The target is pantothenate kinase, the enzyme that phosphorylates vitamin B5 at the start of coenzyme A synthesis. The site is a largely helical surface, with leucine, valine and methionine side chains bordered by polar ones. The binder is a 64-residue minibinder. All structures and binding outcomes described here are computed, and none is measured.

Target sequence: MGPGRLKLTPQQALSRLVPHILEMESLAHKRIAIGLAGGPGTGKSTLAAELVTMLNATHPGSAALVPMDGFHMRHAKLEAMGQTDYKGAPHTFEGADFVTFLHHLKTATGVVSGPGYSRKIEDVVEDAFAVQPEVRVLVVEGNYLLLSEGPFAGVRPLLDYAVFIDVPRELVRQRLMKRHGEEGLFTPERNAAHIERNDLPNYDLVSASQDRADVVIELAVER

Starting binder sequence: MLEYIREAFIKVFKLSEEELDEAIEEFVKEGYKPESIDPEVSPNPKKAFVAFFNLVERRLREKQ

Here is the predicted structure of the unmutated complex.
């Protein structure tokens, strides 16, 4: 029997998560980490940002967003490895560095800076965000937070609460086809091949990890 | 209501200022003081915040 599964809009998800996190924070004597995991195209980044916004509305400076995306391997490193076609897969990230970074964040008493990812330059940007010492809640967002093997395996034990954001595989496929089509770089046939070769295998790997969440949220579109 | 709280609700719920003011009016009509969600003056701002959050979510759901 896996974690509970709820079908919620983004606003309904926030209405469940905000009170729960506030209760956890009130009982904790230390900084807590909340994980939002899910595959590409699931809306987890937006939900994570909205969650941080609402937590900070309860008490300014109480929450910070910690994106995993800044721990991509640099593009030059991927080129040297011959792996640029797989950018985004778990092995194209500095996962051990992310585990070390998250561990440090949970115990830090000063300002901690971290890297981000820029889609404009398609590479890592150093010192893209900072976590202030008064932050009580880390909202950690990333695809691979719940993997049980490989460099990200150390993340789950560092999460005080883990949420998996689920969207059906075929809907993700459709969203990715639309996104790549709007970029206008490649034929539909090449876009479909890339999605089947890279994006959907990554989705399947991530989806297989949802049993390690505390709750699974199937995120519904707004009505 | 403090500006940063207003901005958070407008942003997350995609509300106009008027829609937020209407929600605040309903909150008051239900017996809450508008300052009850202000952490600088309220003895229990988190409880009041959750109550207002649920009110806004309900209003959004009812429009759909």
């Amino acid at each position: 029997m896996g974690p509970g599964r709820l079908k919620l809009t983004p606003q309904q998800a926030l209405s469940r998560l905000v009170p729960h996190i506030l209760e956890m924070e009130s009982l904790a004597h230390k900084r807590i980490a909340i994980g939002l995991a899910g595959g590409p195209g699931t809306g987890k980044s937006t939900l994570a940002a909205e969650l941080v916004t609402m937590l900070n509305a309860t008490h300014p400076g109480s929450a910070a967003l910690v994106p995993m995306d800044g721990f991509h391997m640099r593009h030059a490193k991927l080129e040297a490895m011959g792996q640029t076609d797989y950018k985004g897969a778990p092995h194209t990230f500095e996962g051990a560095d992310f585990v070390t970074f998250l561990h440090h964040l949970k115990t830090a008493t000063g300002v901690v800076s971290g890297p981000g990812y820029s889609r404009k330059i398609e590479d890592v940007v150093e010192d893209a965000f900072a976590v202030q010492p008064e932050v009580r809640v880390l909202v950690v967002e990333g695809n691979y937070l719940l993997l049980s093997e490989g460099p990200f395996a150390g993340v789950r034990p560092l999460l005080d609460y883990a949420v998996f954001i689920d969207v059906p595989r075929e809907l993700v496929r459709q969203r990715l086809m639309k996104r790549h089509g709007e970029e206008g770089l490649f034929t539909p046939e090449r876009n479909a091949a890339h999605i089947e070769r890279n994006d959907l295998p990554n989705y399947d790997l991530v989806s297989a990890s949802q049993d390690r969440a505390d709750v699974v949220i199937e995120l519904a579109v707004e009505r | 209501m403090l500006e940063y709280i207003r901005e958070a609700f407008i942003k997350v719920f995609k509300l106009s200022e008027e829609e937020l003011d209407e929600a605040i009016e309903e909150f008051v009509k239900e017996g809450y003081k508008p300052e009850s969600i202000d952490p600088e003056v309220s003895p229990n701002p988190k409880k009041a915040f959750v109550a207002f959050f649920n009110l806004v979510e309900r209003r959004l759901r009812e429009k759909q």

The starting binder docks through its first and fourth helices. On helix 1, Tyr4 rests against target Ala57 and Pro60, Phe9 against Met54, and Val12 against Glu50, Thr53 and Met54. The Val12 backbone hydrogen-bonds to target Gln11, which binder Phe13 also touches. Helix 4 contributes Phe49, Val50, Phe53, Glu57 and Lys46, which lies along target Leu22 and forms a salt bridge with target Glu25.

Each step mutates the reference, meaning the best design so far, and is judged against it. Mutated residues always belong to the binder.

Step 1 changes Phe13 to Tyr, Val50 to Ile and Phe53 to Lys. Phe13 touches target Gln11, Val50 touches Pro19, and Phe53 covers Leu14, Ser15 and Met54. In the model, these mutations appear to impair binding. The variant has no reliable docked position and is dropped. Burying a charged lysine against leucine and methionine is a plausible cost, though the other mutations may contribute.

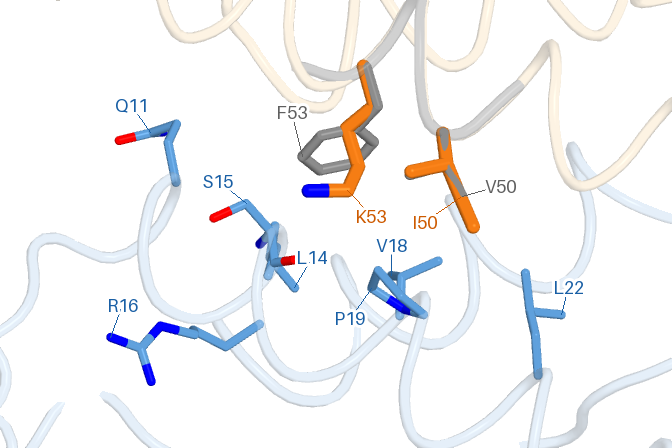
Phe53 to Lys and Val50 to Ile near target Leu14, Ser15, Val18 and Pro19, with old side chains gray, new ones orange and target residues blue. These views use one predicted model apiece and draw its polar contacts as dashes; the description keeps to bonds found in a majority of the models.

Step 2 changes Phe9 to Tyr, Val12 to Thr and Gln64 to Glu. Phe9 and Val12 both meet target Met54, while Gln64 has no lasting contact. With these applied, the hold on the target should weaken. No convincing complex emerges, and the reference stands. Both helix 1 mutations add a hydroxyl near the methionine, where it may lose water without finding a hydrogen-bond partner.

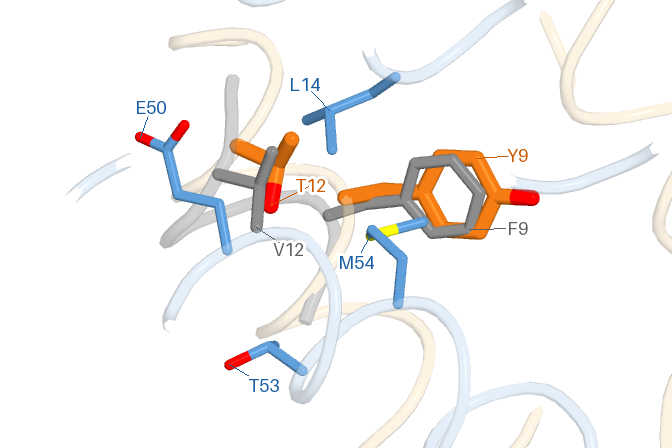
Val12 to Thr and Phe9 to Tyr beside target Leu14, Glu50, Thr53 and Met54.

Step 3 changes Tyr4, which lies against target Ala57 and Pro60, to His. This variant shows about the same predicted binding. His4 keeps those contacts and adds a hydrogen bond to the Ala57 backbone, which perhaps offsets its smaller ring. The mutation is not kept.

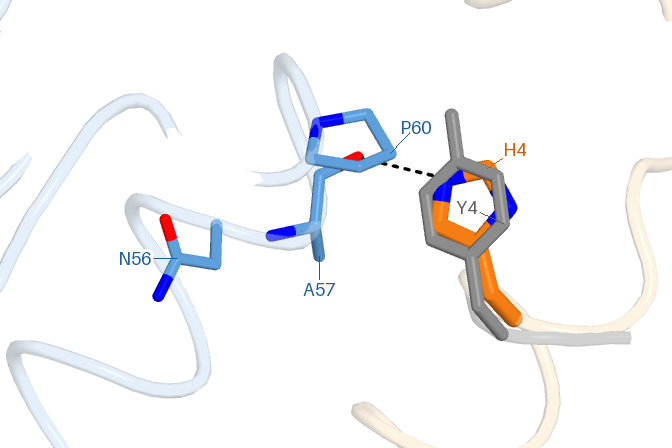
Tyr4 to His beside target Asn56, Ala57 and Pro60.

Step 4 changes Asp38, a helix 3 residue with no persistent target contact, to Glu. Predicted binding improves, and this variant becomes the reference. Glu38 also stays clear of the target, but binder Glu57 now reaches target Gln12. Glutamate generally suits helices better than aspartate, so the effect may come through the binder's own shape.

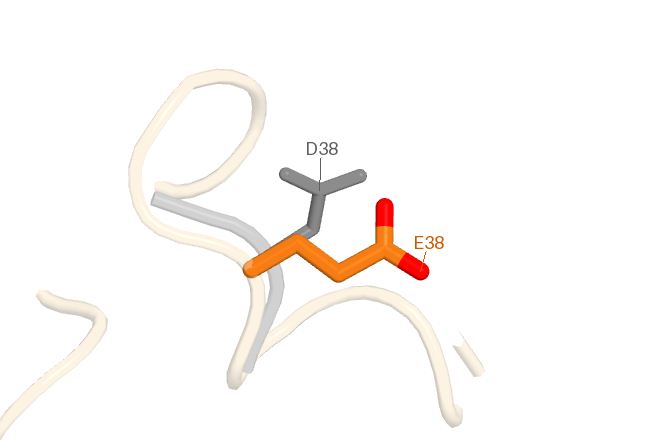
Asp38 to Glu, with no target residue close enough to draw.

Step 5 changes Pro39 to Leu, Phe49 to Val and Phe53 to Met. Pro39 grazes target Thr58, His59 and Pro60, Phe49 lies across Met54, Ala57 and Thr58, and Phe53 covers Leu14, Ser15 and Met54. Relative to the reference, the modeled association weakens. The binder docks differently, and none of the new residues holds a contact. Losing both aromatic rings may leave too little surface to fix the original placement. The set is discarded.

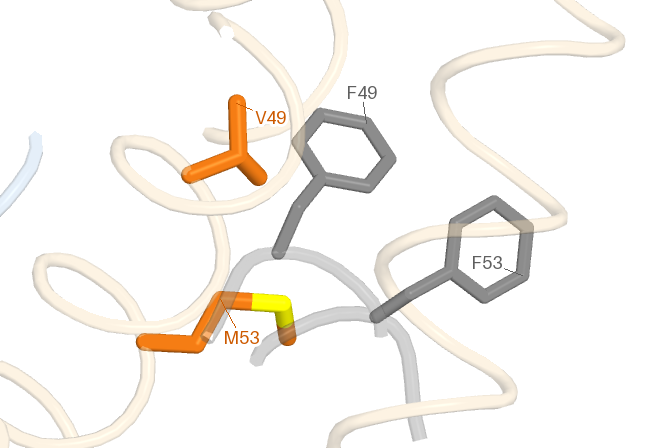
Phe53 to Met and Phe49 to Val, with the old binder laid onto the new pose and no target residue close enough to draw.

Step 6 changes only Phe53 to Met, at the same patch of target Leu14, Ser15 and Met54. The mutation appears to impair modeled binding severely, leaving no dependable placement, and it is not kept. Methionine is hydrophobic but narrower and more flexible than phenylalanine, and in this binder it may not fill the ring's place.

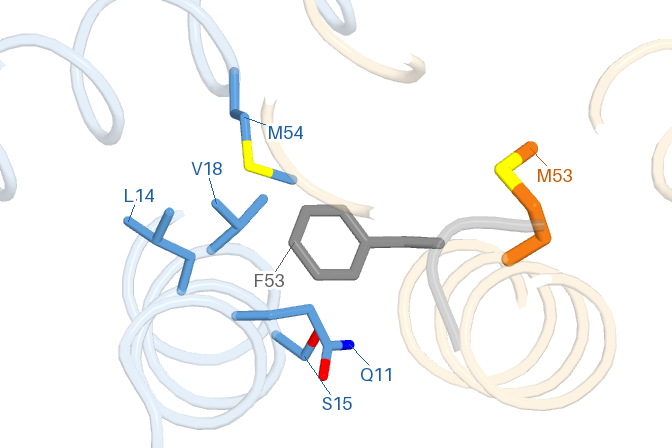
Phe53 to Met among target Gln11, Leu14, Ser15, Val18 and Met54.

Step 7 changes Lys47, which sits on helix 4 without engaging the target, to Glu. Binding should persist about unchanged. Glu47 makes no lasting contact either, which likely explains why reversing the charge matters so little. The reference keeps its lysine.

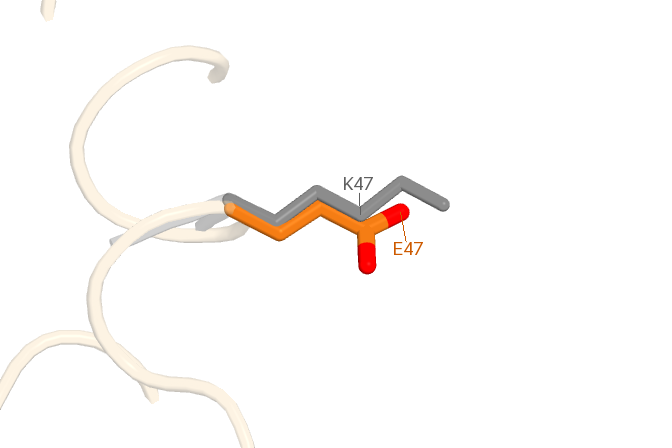
Lys47 to Glu, with no target residue near enough to show.

Step 8 changes Ala8 to Tyr, Phe49 to Gly and Phe53 to Leu. Ala8 lightly brushes target Thr53, Met54 and Ala57, and both phenylalanines press on Met54 and the surface around it. The variant shows far poorer predicted binding, has no trustworthy docked position, and is dropped. Glycine removes a packing side chain and tends to loosen a helix, while tyrosine may crowd the narrow gap at position 8. The individual costs cannot be separated.

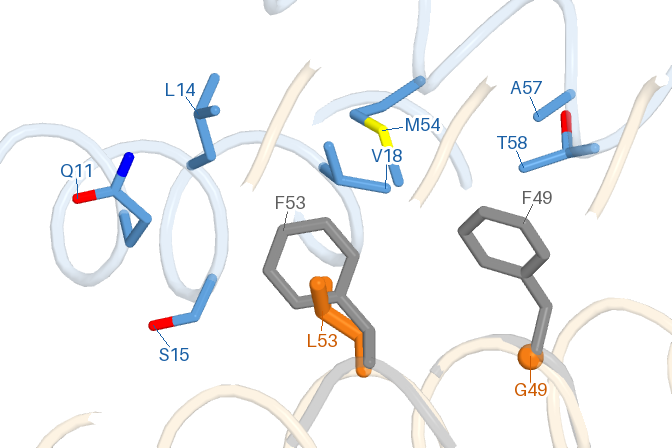
Phe53 to Leu and Phe49 to Gly, laid onto the earlier pose near target Leu14, Met54, Ala57 and Thr58.

Step 9 changes Val12 to Ala, Lys14 to Arg and Arg61 to Asn. Val12 nestles among target Glu50, Thr53 and Met54. Lys14 only skims Glu50 and Arg223, and Arg61 skims Gln12. Computed binding deteriorates sharply, with no settled complex, so the reference stands. Together with step 2, this suggests that position 12 needs valine's nonpolar bulk, although neither step changes it alone.

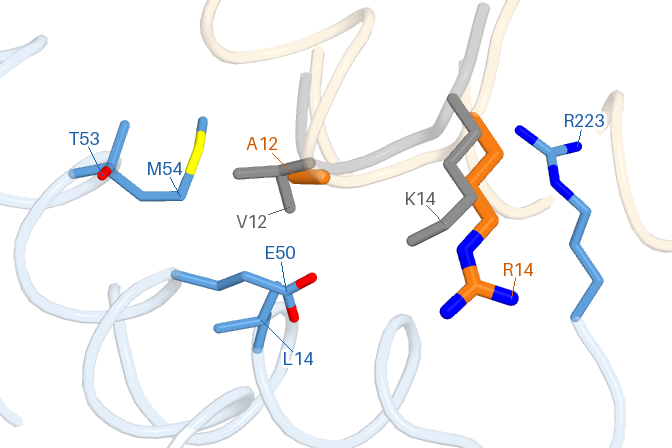
Val12 to Ala and Lys14 to Arg near target Glu50, Thr53, Met54 and Arg223.

Step 10 changes Ile5 to Phe, Leu15 to Glu and Phe53 to Tyr. Ile5 grazes target Ala57, Leu15 is off the interface, and Phe53 covers Leu14, Ser15 and Met54. The predicted association is much weaker than the reference's. The variant cannot be placed with confidence and is discarded. The tyrosine hydroxyl may suit this mostly nonpolar patch poorly, or the other mutations may disturb the binder's own packing.

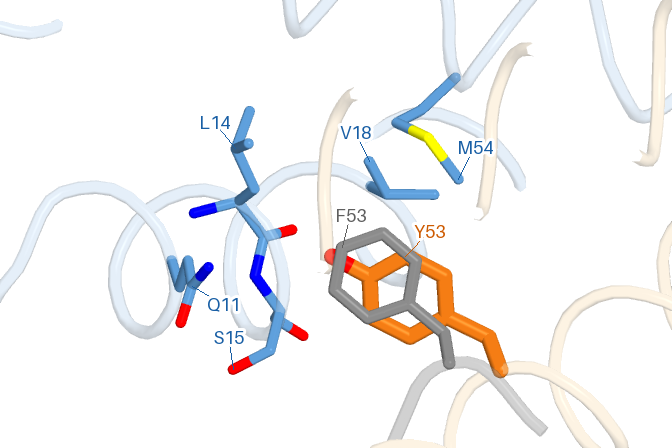
Phe53 to Tyr among target Gln11, Leu14, Ser15, Val18 and Met54.

Step 11 changes Leu60 to Pro and Gln64 to Tyr. Leu60 touches target Gln11, and Gln64 just reaches Arg223. In the model, the pair appears to leave binding essentially unaffected. Pro60 loses the Gln11 contact while Tyr64 settles against Arg223. The changes may cancel, or this end of the binder may matter little. Neither is kept.

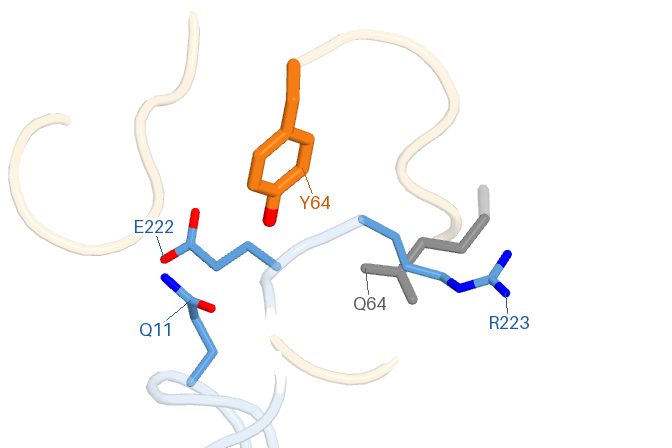
Gln64 to Tyr near target Gln11, Glu222 and Arg223, with the old binder laid onto the new pose.

Step 12 changes Glu30 to Ala, Phe53 to Met and Leu55 to Phe. Of the old residues only Phe53 engages the target, at Leu14, Ser15 and Met54. With these applied, binding should strengthen greatly, and the variant becomes the reference. Met53 lies against target Ser15, Val18 and Met54, and binder Phe13 now reaches Met54 too. Ala30 and Phe55 remain off the interface.

The same methionine alone is predicted to be very costly in step 6, so the gain depends on one or both of its companions. They may adjust the binder's internal packing so that the flexible side chain fits, although the contacts do not show how.

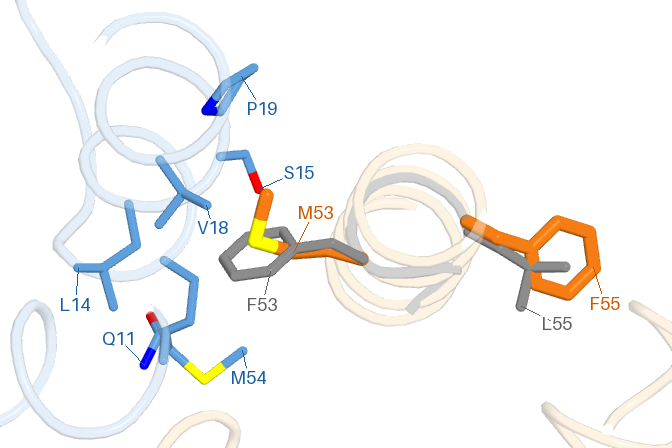
Phe53 to Met and Leu55 to Phe, with target Leu14, Ser15, Val18, Pro19 and Met54.

Step 13 changes Ile24 to Val, Pro39 to Leu and Phe49 to Val. Ile24 on helix 2 is away from the target, Pro39 brushes Thr58 and Pro60, and Phe49 spans Met54, Ala57 and Thr58. The variant shows much poorer predicted binding, with no reliable docking, and is dropped. Trimming side chains both at the interface and in the supporting helix may remove too much packing at once.

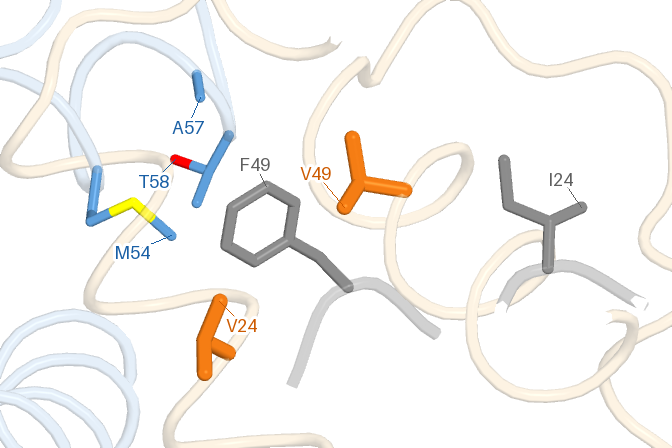
Phe49 to Val and Ile24 to Val, laid onto the earlier pose with target Met54, Ala57 and Thr58.

Step 14 changes Leu2 to Pro, Ile37 to Lys and Phe49 to Val. Leu2 and Ile37 have no steady partners on the target, while Phe49 meets Met54, Ala57 and Thr58. Modeled binding improves, and all three mutations enter the reference. Val49 keeps Ala57 and Thr58 but gives up Met54, and binder Lys46 gains target Thr58 and His59. Pro2 and Lys37 make no steady contact. The smaller side chain may let the start of helix 4 settle closer, but since Val49 also occurs in steps 5 and 13, any benefit appears to depend on context.

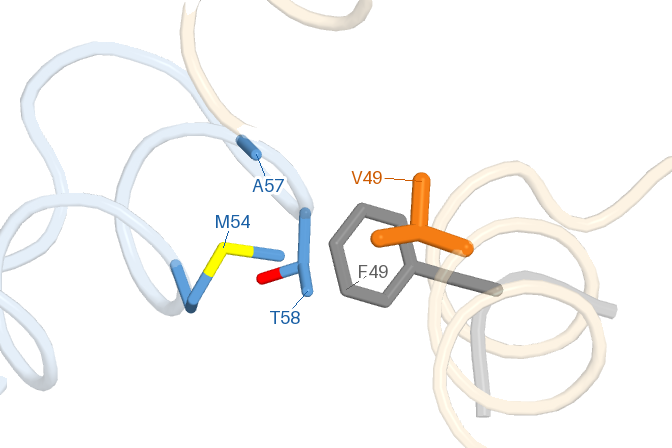
Phe49 to Val beside target Met54, Ala57 and Thr58.

Step 15 changes Ser36 to Leu and Pro39 to Leu, both on helix 3 and neither in steady contact with the target in this reference. The predicted association strengthens, and both are kept. Neither leucine holds a target contact, but binder Asn44, in the following loop, now rests on target His59. A reshaped helix 3 may reposition that loop. Leu39 also occurs in steps 5 and 13, so it is not helpful in every setting.

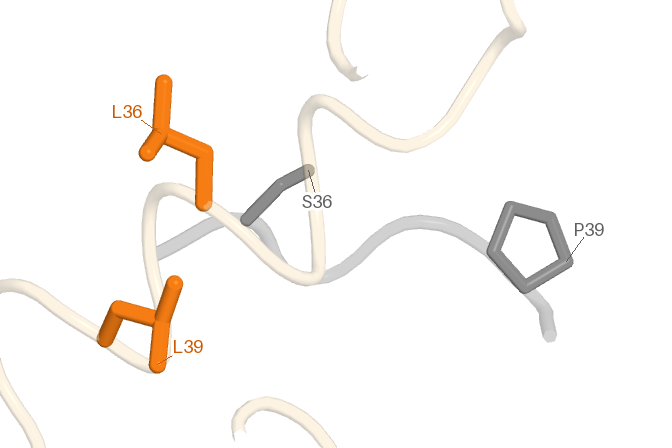
Ser36 to Leu and Pro39 to Leu, with the old binder laid onto the new pose and no target residue close enough to draw.

The step 15 design is the best overall, with a confidently modeled interface and far better predicted binding than the start. It carries Leu2 to Pro, Glu30 to Ala, Ser36 to Leu, Ile37 to Lys, Asp38 to Glu, Pro39 to Leu, Phe49 to Val, Phe53 to Met and Leu55 to Phe.

Final binder sequence: MPEYIREAFIKVFKLSEEELDEAIEEFVKAGYKPELKELEVSPNPKKAVVAFMNFVERRLREKQ

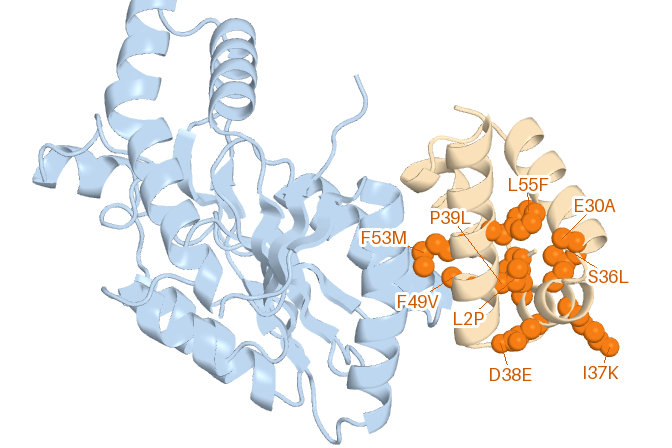
The final complex, with the target pale blue, the binder pale orange and side chains that differ from the start as orange spheres.

The predictions favor a nonpolar center around target Met54, supplied by binder Phe9, Val12 and Phe13 and by position 53, which also covers target Leu14, Ser15 and Val18. Position 53 takes phenylalanine, or methionine when Ala30 and Phe55 accompany it. Position 49 suits a hydrophobic side chain against target Ala57 and Thr58, with valine favored only in some backgrounds, and Val50 covers target Pro19.

At the rim, the favored design keeps a ring at position 4 against target Ala57 and Pro60, where tyrosine and histidine do about equally well. Binder Lys46 pairs with target Glu25, Asn44 meets target His59, and Glu57 lies along target Gln11 and Gln12.

The predictions disfavor combinations that add charge or hydroxyls to the center, shrink Val12, or put glycine at position 49. They also favor judging the interface together with its scaffold, since every predicted gain includes a mutation that makes no steady contact with the target.